# Tuning a nanobody against a Salinisphaera UPF0125 protein

The target is the UPF0125 protein SSPSH_002329 from Salinisphaera.

Target sequence: MSESIDIEVVLALPDECLRRHIRLNTPASAAVALQASGLDRAYRERVGEDTPPLGVYGRKIKPDYLLKSGDRLEIYRPLTADPRQRRRARADARRRGETADSDGSSSG

Starting nanobody, numbered sequentially along the chain: QLQLVESGGGLVQAGGSMRLSCAASGTEGIIVMGWHRQAPGKQRELVAKILQDATEYDDSVKGRFTISRDNTKNTVYLQMNSLKVEDTAVYYCAAYKVSSYYKPYWGQGTQVTVSS

Backbone model:
């Protein structure tokens, strides 16, 4: 008998953040979670045409990635949305240099 | 390439029943199948979908329509009971694949006409 897992799906837009909590039977791919959340439709309405980029823990994932209970599926904006935001993030990271990650995380 | 073949449409009297079927062919990896409809002058809207073991229905058809899936054939059915004139529309089968999870594949549509 398949297990159920709890997933949060998040679509963060410039002026709103849409969140859905859903329960799925395992195995549950990112693609299934997106469809179950209805945020695929919200993405299309607000962003338009492209395949939604998906991530977990700030890392891009493929649509067949299998989710675990408590995961947050993140729907990113298209990479071409705003080059200035990408440049600003690079500048901030570079300014912080070697010490930006502060320390306690040196293991592993 | 995924192809969807719909059947079962036609003319039916109000209060009657009709069963639509849609067979998917040519590929694997289908994660969602469902039915949408488009009435004259309206936008295409979801009627019912089936994902894993869960079903979802538009409120206007709950209790009257039943979606089901034959897991061995990638075939989805829509049993429509207690039909009303407002159910008149072109009914489209839709399918999503895991690899193209955002972009639905559509059937050609089948007309359902409910006469009073």
């Amino acid at each position: 008998m398949s297990e159920s897992i709890d997933i949060e799906v998040v679509l963060a837009l410039p002026d709103e953040c849409l969140r859905r909590h859903i329960r799925l039977n395992t195995p549950a791919s990112a693609a299934v979670a997106l469809q179950a959340s209805g945020l695929d439709r919200a993405y299309r309405e607000r962003v338009g045409e492209d395949t939604p980029p998906l991530g977990v823990y700030g890392r891009k994932i493929k649509p067949d990635y299998l989710l675990k209970s408590g995961d947050r599926l993140e729907i990113y904006r298209p990479l071409t949305a705003d080059p200035r935001q990408r440049r600003r993030a690079r500048a901030d990271a570079r300014r912080r240099g070697e010490t930006a990650d502060s320390d306690g995380s040196s293991s592993g | 390439q995924l192809q969807l073949v719909e059947s079962g449409g036609g003319l039916v009297q109000a209060g009657g029943s009709m069963r639509l079927s849609c067979a998917a062919s040519g590929t694997e990896g289908i994660i969602v199948m469902g039915w949408h409809r488009q009435a004259p002058g309206k936008q295409r809207e979801l009627v019912a979908k089936i994902l894993q073991d869960a079903t979802e229905y538009d409120d206007s058809v709950k209790g009257r329509f039943t979606i089901s899936r034959d897991n061995t054939k990638n075939t989805v059915y829509l049993q429509m009971n207690s039909l009303k004139v407002e159910d008149t529309a072109v009914y489209y089968c839709a399918a999503y694949k895991v690899s193209s999870y955002y972009k639905p594949y559509w059937g050609q549509g089948t007309q359902v006409t409910v006469s009073s």

All structures and binding effects here are computed, and none has been tested experimentally.

## Mutant 1

Q: What do the nanobody swaps p.Tyr96Gln and p.Tyr101Ile do in CDR3?

A: They are predicted to impair binding, so the start remains the running best. Tyr96 rests against target Gln35, while Tyr101 touches target Ala31, Leu34, Thr51, Pro52, Leu54 and Pro63 and hydrogen-bonds to the Pro52 backbone. The mutant cannot be placed reliably, but losing two rings plausibly leaves this surface poorly covered.

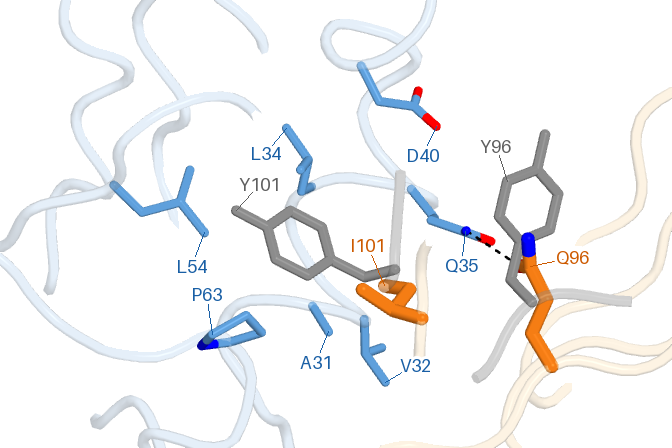
Swaps p.Tyr96Gln and p.Tyr101Ile near target Leu34, Gln35 and Pro63, with old side chains gray, new ones orange and target residues blue. Here and below, any dashes link polar atoms that lie close in one sampled model; the text follows the consensus of the predictions, so the two can differ.

## Mutant 2

Q: How about p.Leu51Ile in CDR2 with p.Val98Leu in CDR3?

A: This pair is predicted to improve binding and becomes the running best. Ile51 keeps target Gln35 and Ala36 but lets go of target Val32. Leu98 meets target Asp64, as valine does, and binder Tyr102 picks up target Glu49. These small shifts don't reveal which swap helps.

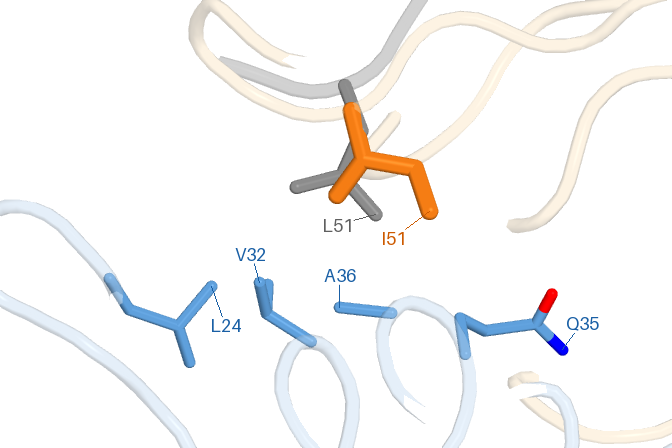
Swap p.Leu51Ile beside target Val32, Gln35 and Ala36.

## Mutant 3

Q: What does p.Ala54Ile do in CDR2?

A: Predicted binding is about the same, and the swap is not kept. Alanine has no steady partner, and the larger isoleucine only grazes target Arg23, Leu24 and Ala36. Meanwhile, binder Gln52 and Tyr101 lose some packing.

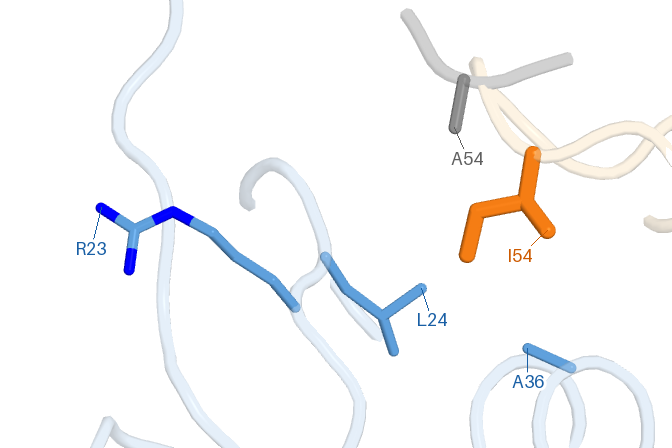
Swap p.Ala54Ile near target Arg23, Leu24 and Ala36.

## Mutant 4

Q: And p.Ile51Val in the same loop?

A: It leaves predicted binding essentially unchanged, so the running best stands. Although one carbon smaller, valine still reaches target Gln35 and Ala36. Binder Asp58 gains a salt bridge to target Arg41, but binder Glu56 approaches the like-charged target Asp40, so gains and losses may cancel.

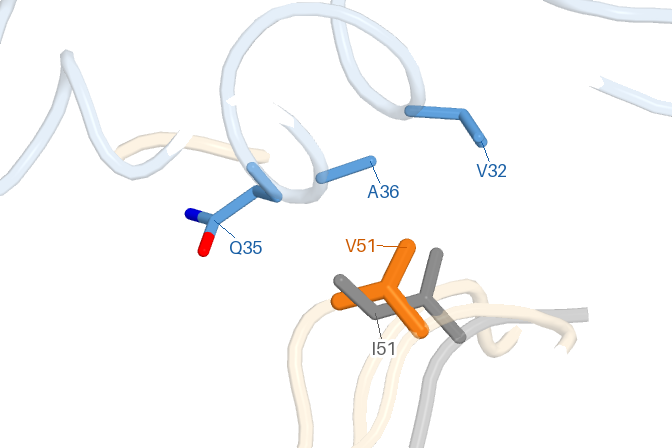
Swap p.Ile51Val with target Val32, Gln35 and Ala36.

## Mutant 5

Q: What happens with p.Leu98Asp and p.Tyr102Leu in CDR3?

A: The pair is predicted to impair binding and is dropped. Tyr102 lies across target Asp40, Tyr43, Arg44 and Glu49 through Pro52, hydrogen-bonding to the target backbone at Arg44 and Gly48. The mutant's position is uncertain, but leucine lacks tyrosine's ring and hydroxyl, and Asp98 could repel target Asp64, which Leu98 touches.

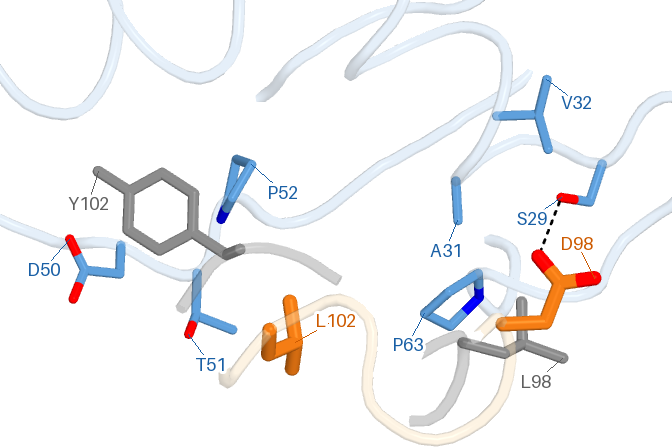
Swaps p.Leu98Asp and p.Tyr102Leu near target Ser29, Thr51 and Pro52.

## Mutant 6

Q: What if those positions take p.Leu98Pro and p.Tyr102Asp?

A: These swaps are predicted to impair binding severely and are set aside. No dependable complex emerges. Proline may distort CDR3, while aspartate would put a negative charge where Tyr102 meets the target's acidic Asp40, Glu49 and Asp50.

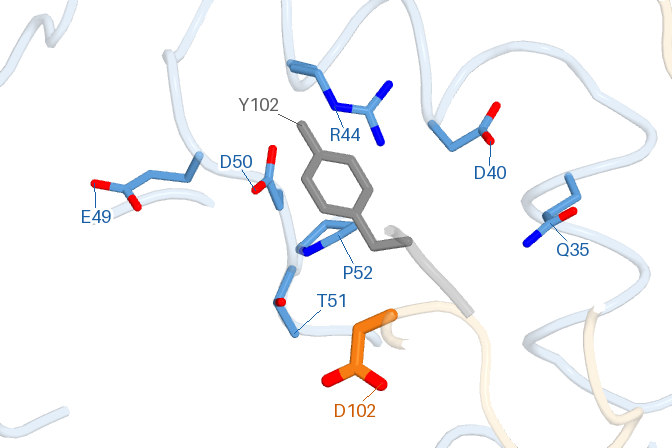
Swap p.Tyr102Asp with target Asp40, Arg44, Glu49 and Asp50.

## Mutant 7

Q: How do p.Ile51Val and p.Ala54Ile fare alongside p.Leu98Gln?

A: Together they are predicted to improve binding greatly, giving a new running best. Val51 holds target Gln35 and Ala36, and Ile54 settles against target Ile22 and Ala36. Gln98 trades leucine's contact with target Asp64 for a hydrogen bond to target Ser29. Binder Lys49 also gains a hydrogen bond to target Gln35, and binder Asp58 a salt bridge to target Arg41. The first two swaps are neutral individually, which suggests that either the polar Gln98 or the combination matters.

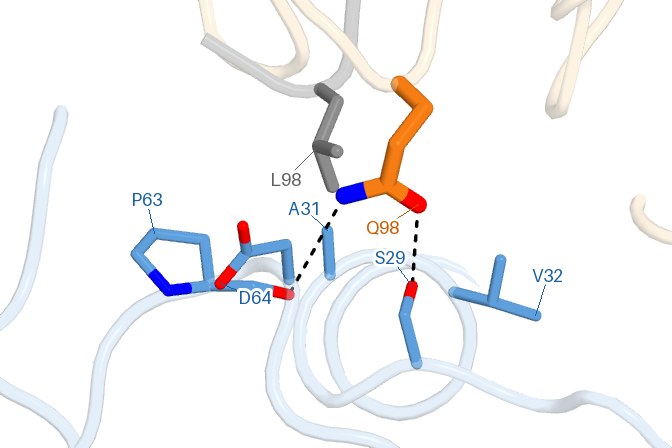
Swap p.Leu98Gln near target Ser29, Pro63 and Asp64.

## Mutant 8

Q: What comes of p.Ile31Val, p.Lys49Gly and p.Tyr101Arg, one in each CDR?

A: The trio is predicted to impair binding sharply and is discarded. In the running best, Ile31 covers target Ala31 and Val32, Lys49 bonds to target Gln35 and Asp40, and Tyr101 sits on target Ala31 and Pro63. The new contacts are unresolved, but glycine cannot form lysine's salt bridge, and arginine probably suits a nonpolar patch poorly.

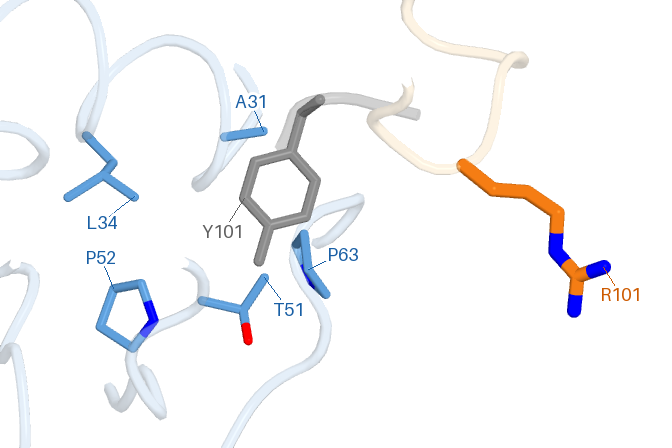
Swap p.Tyr101Arg, overlaid on the earlier pose, near target Ala31, Leu34 and Pro63.

## Mutant 9

Q: What about p.Tyr57Thr and p.Asp58Thr in CDR2, plus p.Tyr101Leu?

A: They are predicted to impair binding, so the running best stays. Tyr57 brushes target Arg41 and Asp58 pairs with its charge, whereas neither threonine holds a contact. Leu101 touches target Ala31 and Gln35 but loses target Pro63 and the hydrogen bond to Gln35. Either site could be responsible.

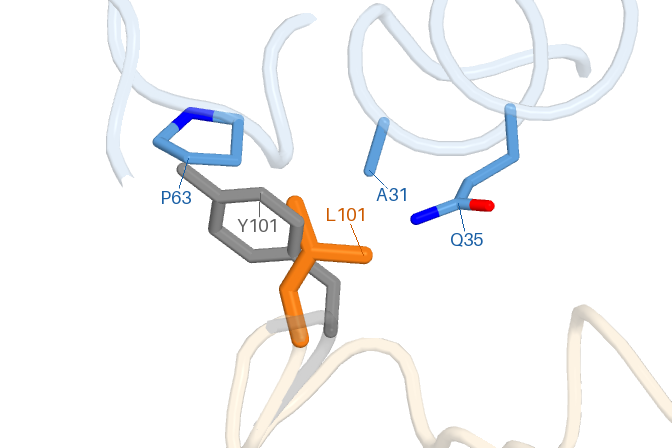
Swap p.Tyr101Leu, with the old binder overlaid, beside target Ala31, Gln35 and Pro63.

## Mutant 10

Q: How does CDR2 respond to p.Gln52Leu?

A: This swap alone is predicted to impair binding strongly and is not kept. Gln52 lies against target Leu24 and Asn25 and hydrogen-bonds to the latter's backbone. Leucine yields no trustworthy placement, possibly because its side chain cannot make that bond.

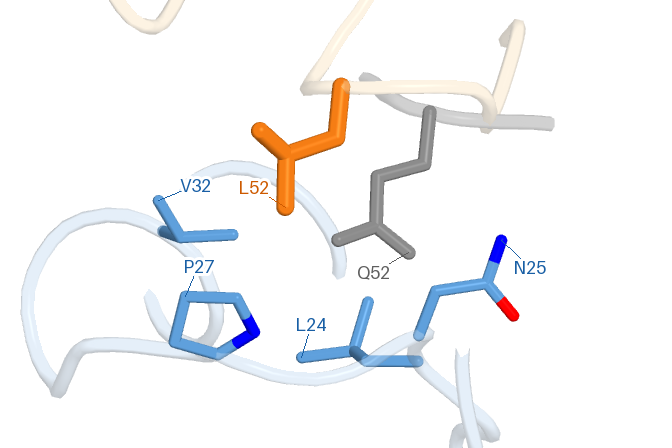
Swap p.Gln52Leu near target Leu24, Asn25 and Pro27.

## Mutant 11

Q: What follows from p.Asp53Thr in CDR2 with p.Tyr101Asn?

A: Predicted binding is impaired, and both are dropped. Asp53 only skims target Asn25, while Tyr101 engages target Ala31, Gln35 and Pro63. Neither replacement finds a steady partner. Binder Tyr102 picks up target Ala31, Leu34 and Pro52, apparently without making up the difference.

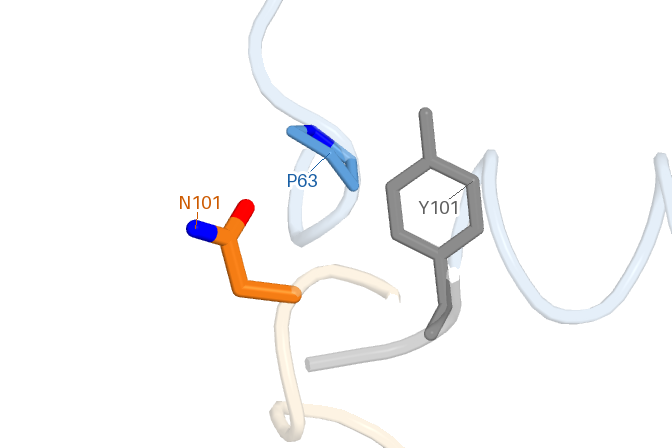
Swap p.Tyr101Asn, with the old binder overlaid, near target Pro63.

## Mutant 12

Q: Where do p.Glu56Asp in CDR2 and p.Gln98Leu lead?

A: They are predicted to impair binding, leaving the running best in place. Glu56 forms a salt bridge with target Arg41 despite lying near target Asp40; the shorter aspartate scarcely reaches target Gly38 and Arg41. Leu98 touches target Asp64 but cannot hydrogen-bond to target Ser29. Both lost polar links may count.

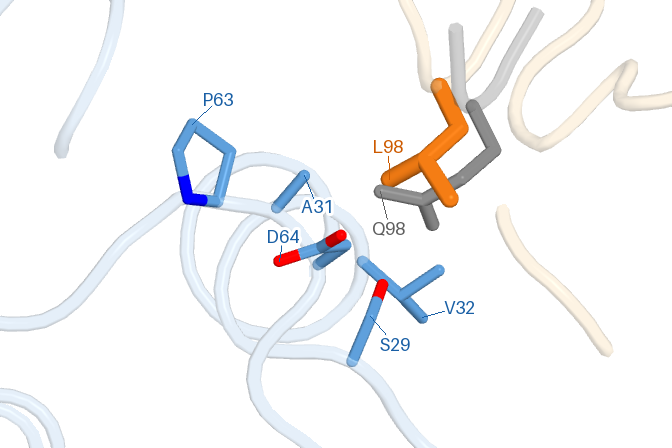
Swap p.Gln98Leu with target Ser29, Pro63 and Asp64.

## Mutant 13

Q: What is the effect of p.Ile31Phe, p.Gln52Leu and p.Tyr102Asn?

A: The set is predicted to impair binding heavily and goes no further. With no reliable complex, it is unclear what becomes of Ile31's contacts with target Ala31 and Val32, or Tyr102's with target Thr51. Replacing Gln52, the partner of target Asn25, with leucine is damaging alone and may be explanation enough.

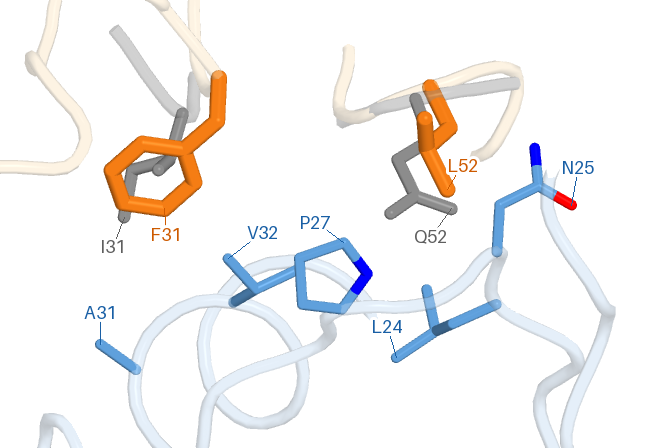
Swaps p.Ile31Phe and p.Gln52Leu, overlaid on the earlier pose, near target Asn25, Ala31 and Val32.

## Mutant 14

Q: How does p.Gln52Asp compare?

A: It is predicted to impair binding greatly, so glutamine stays. Aspartate keeps both the packing and the backbone hydrogen bond at target Asn25 but no longer touches target Leu24. That bond alone therefore seems insufficient, and glutamine's length and neutrality may matter too.

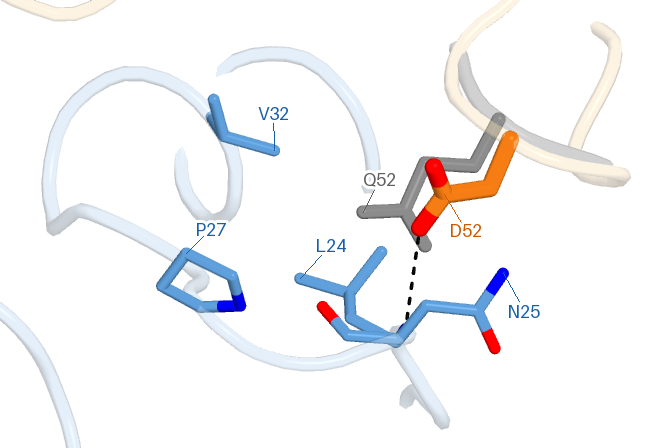
Swap p.Gln52Asp beside target Leu24, Asn25 and Pro27.

## Mutant 15

Q: What does p.Val32Ala do in the binder's CDR1?

A: It is predicted to improve binding and joins the running best. Like valine, alanine touches target Gln35. In CDR3, Tyr96, Gln98 and Tyr101 gain packing with target Gln35, Asp64 and Leu34, respectively. The smaller side chain may let that loop settle closer, outweighing CDR2's lost contacts from Ile54 to target Ala36 and from Glu56 to target Arg41.

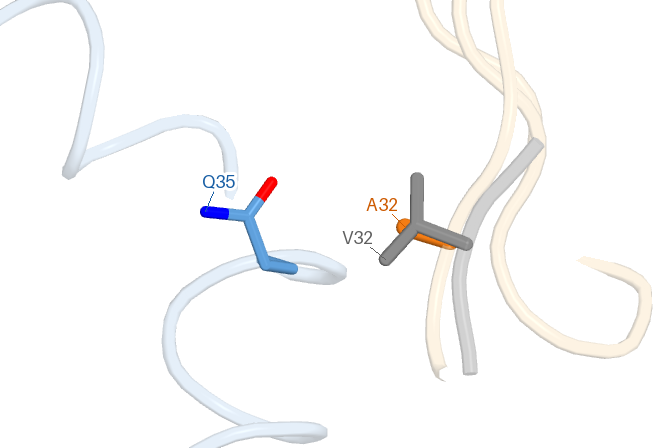
Swap p.Val32Ala next to target Gln35.

## Mutant 16

Q: What happens with p.Ile31Trp, p.Val51Ile and p.Gln98Arg?

A: These are predicted to impair binding severely, and none is kept. Trp31 retains target Val32 but exchanges target Ala31 for Gln35, possibly crowding binder Ala32, Lys49 and Tyr96, which each lose a contact there. Ile51 keeps valine's partners, while Arg98 loses glutamine's links to target Ser29, Pro63 and Asp64.

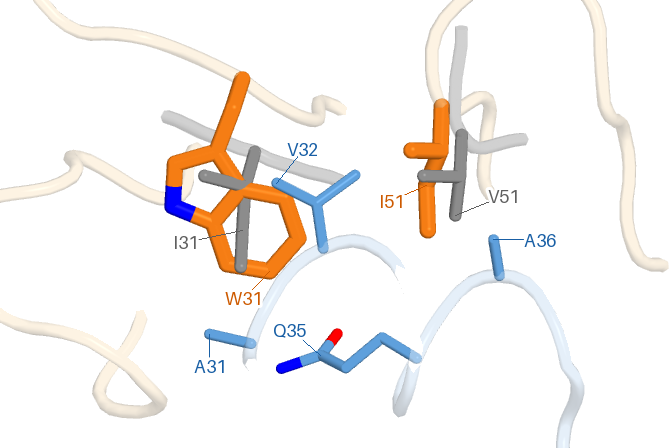
Swaps p.Ile31Trp and p.Val51Ile with target Ala31, Val32, Gln35 and Ala36.

## Mutant 17

Q: How do p.Gln52His, p.Asp53Tyr and p.Tyr96His fare?

A: They are predicted to impair binding sharply, and the running best stands. The original residues touch target Leu24, Asn25 and Gln35, but their replacements cannot be placed with confidence. Losing Gln52 is a likely contributor, given the single swaps there.

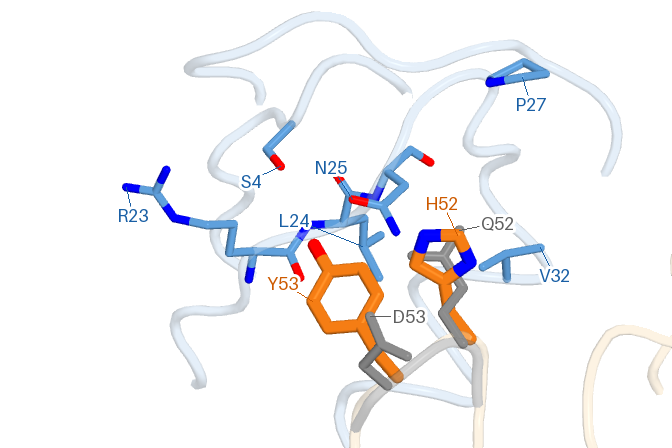
Swaps p.Gln52His and p.Asp53Tyr, overlaid on the earlier pose, near target Arg23, Leu24 and Asn25.

## What this target wants

Mutant 15 is the overall best. Relative to the start it carries p.Val32Ala, p.Leu51Val, p.Ala54Ile and p.Val98Gln, which together are predicted to improve binding greatly.

Final nanobody: QLQLVESGGGLVQAGGSMRLSCAASGTEGIIAMGWHRQAPGKQRELVAKIVQDITEYDDSVKGRFTISRDNTKNTVYLQMNSLKVEDTAVYYCAAYKQSSYYKPYWGQGTQVTVSS

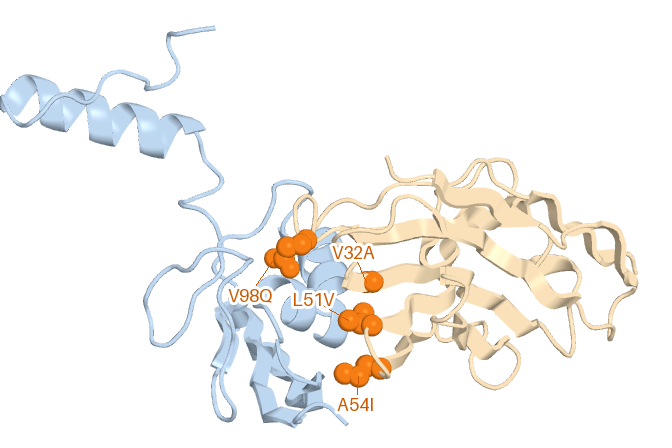
The final complex, with the target pale blue, the binder pale orange and side chains that differ from the start as orange spheres.

The predictions favor compact nonpolar side chains against the target helix around Gln35: binder Ile31, Ala32 and valine or isoleucine at 51, with Ile54 nearby on target Ile22. They favor neutral, hydrogen-bonding glutamines at binder 52, facing target Asn25, and probably at 98, facing target Ser29. Binder Tyr101 and Tyr102 supply broad aromatic contact, Tyr96 covers target Gln35, and binder Lys49 and Asp58 complement the charges of target Asp40 and Arg41.

The clearest thing to avoid is replacing binder Gln52. Removing the contacting CDR3 tyrosines, breaking the salt bridges from binder 49 or 58, adding bulk at 31 or putting a charge at 98 also accompanies weaker predicted binding, though those swaps appear only in combinations.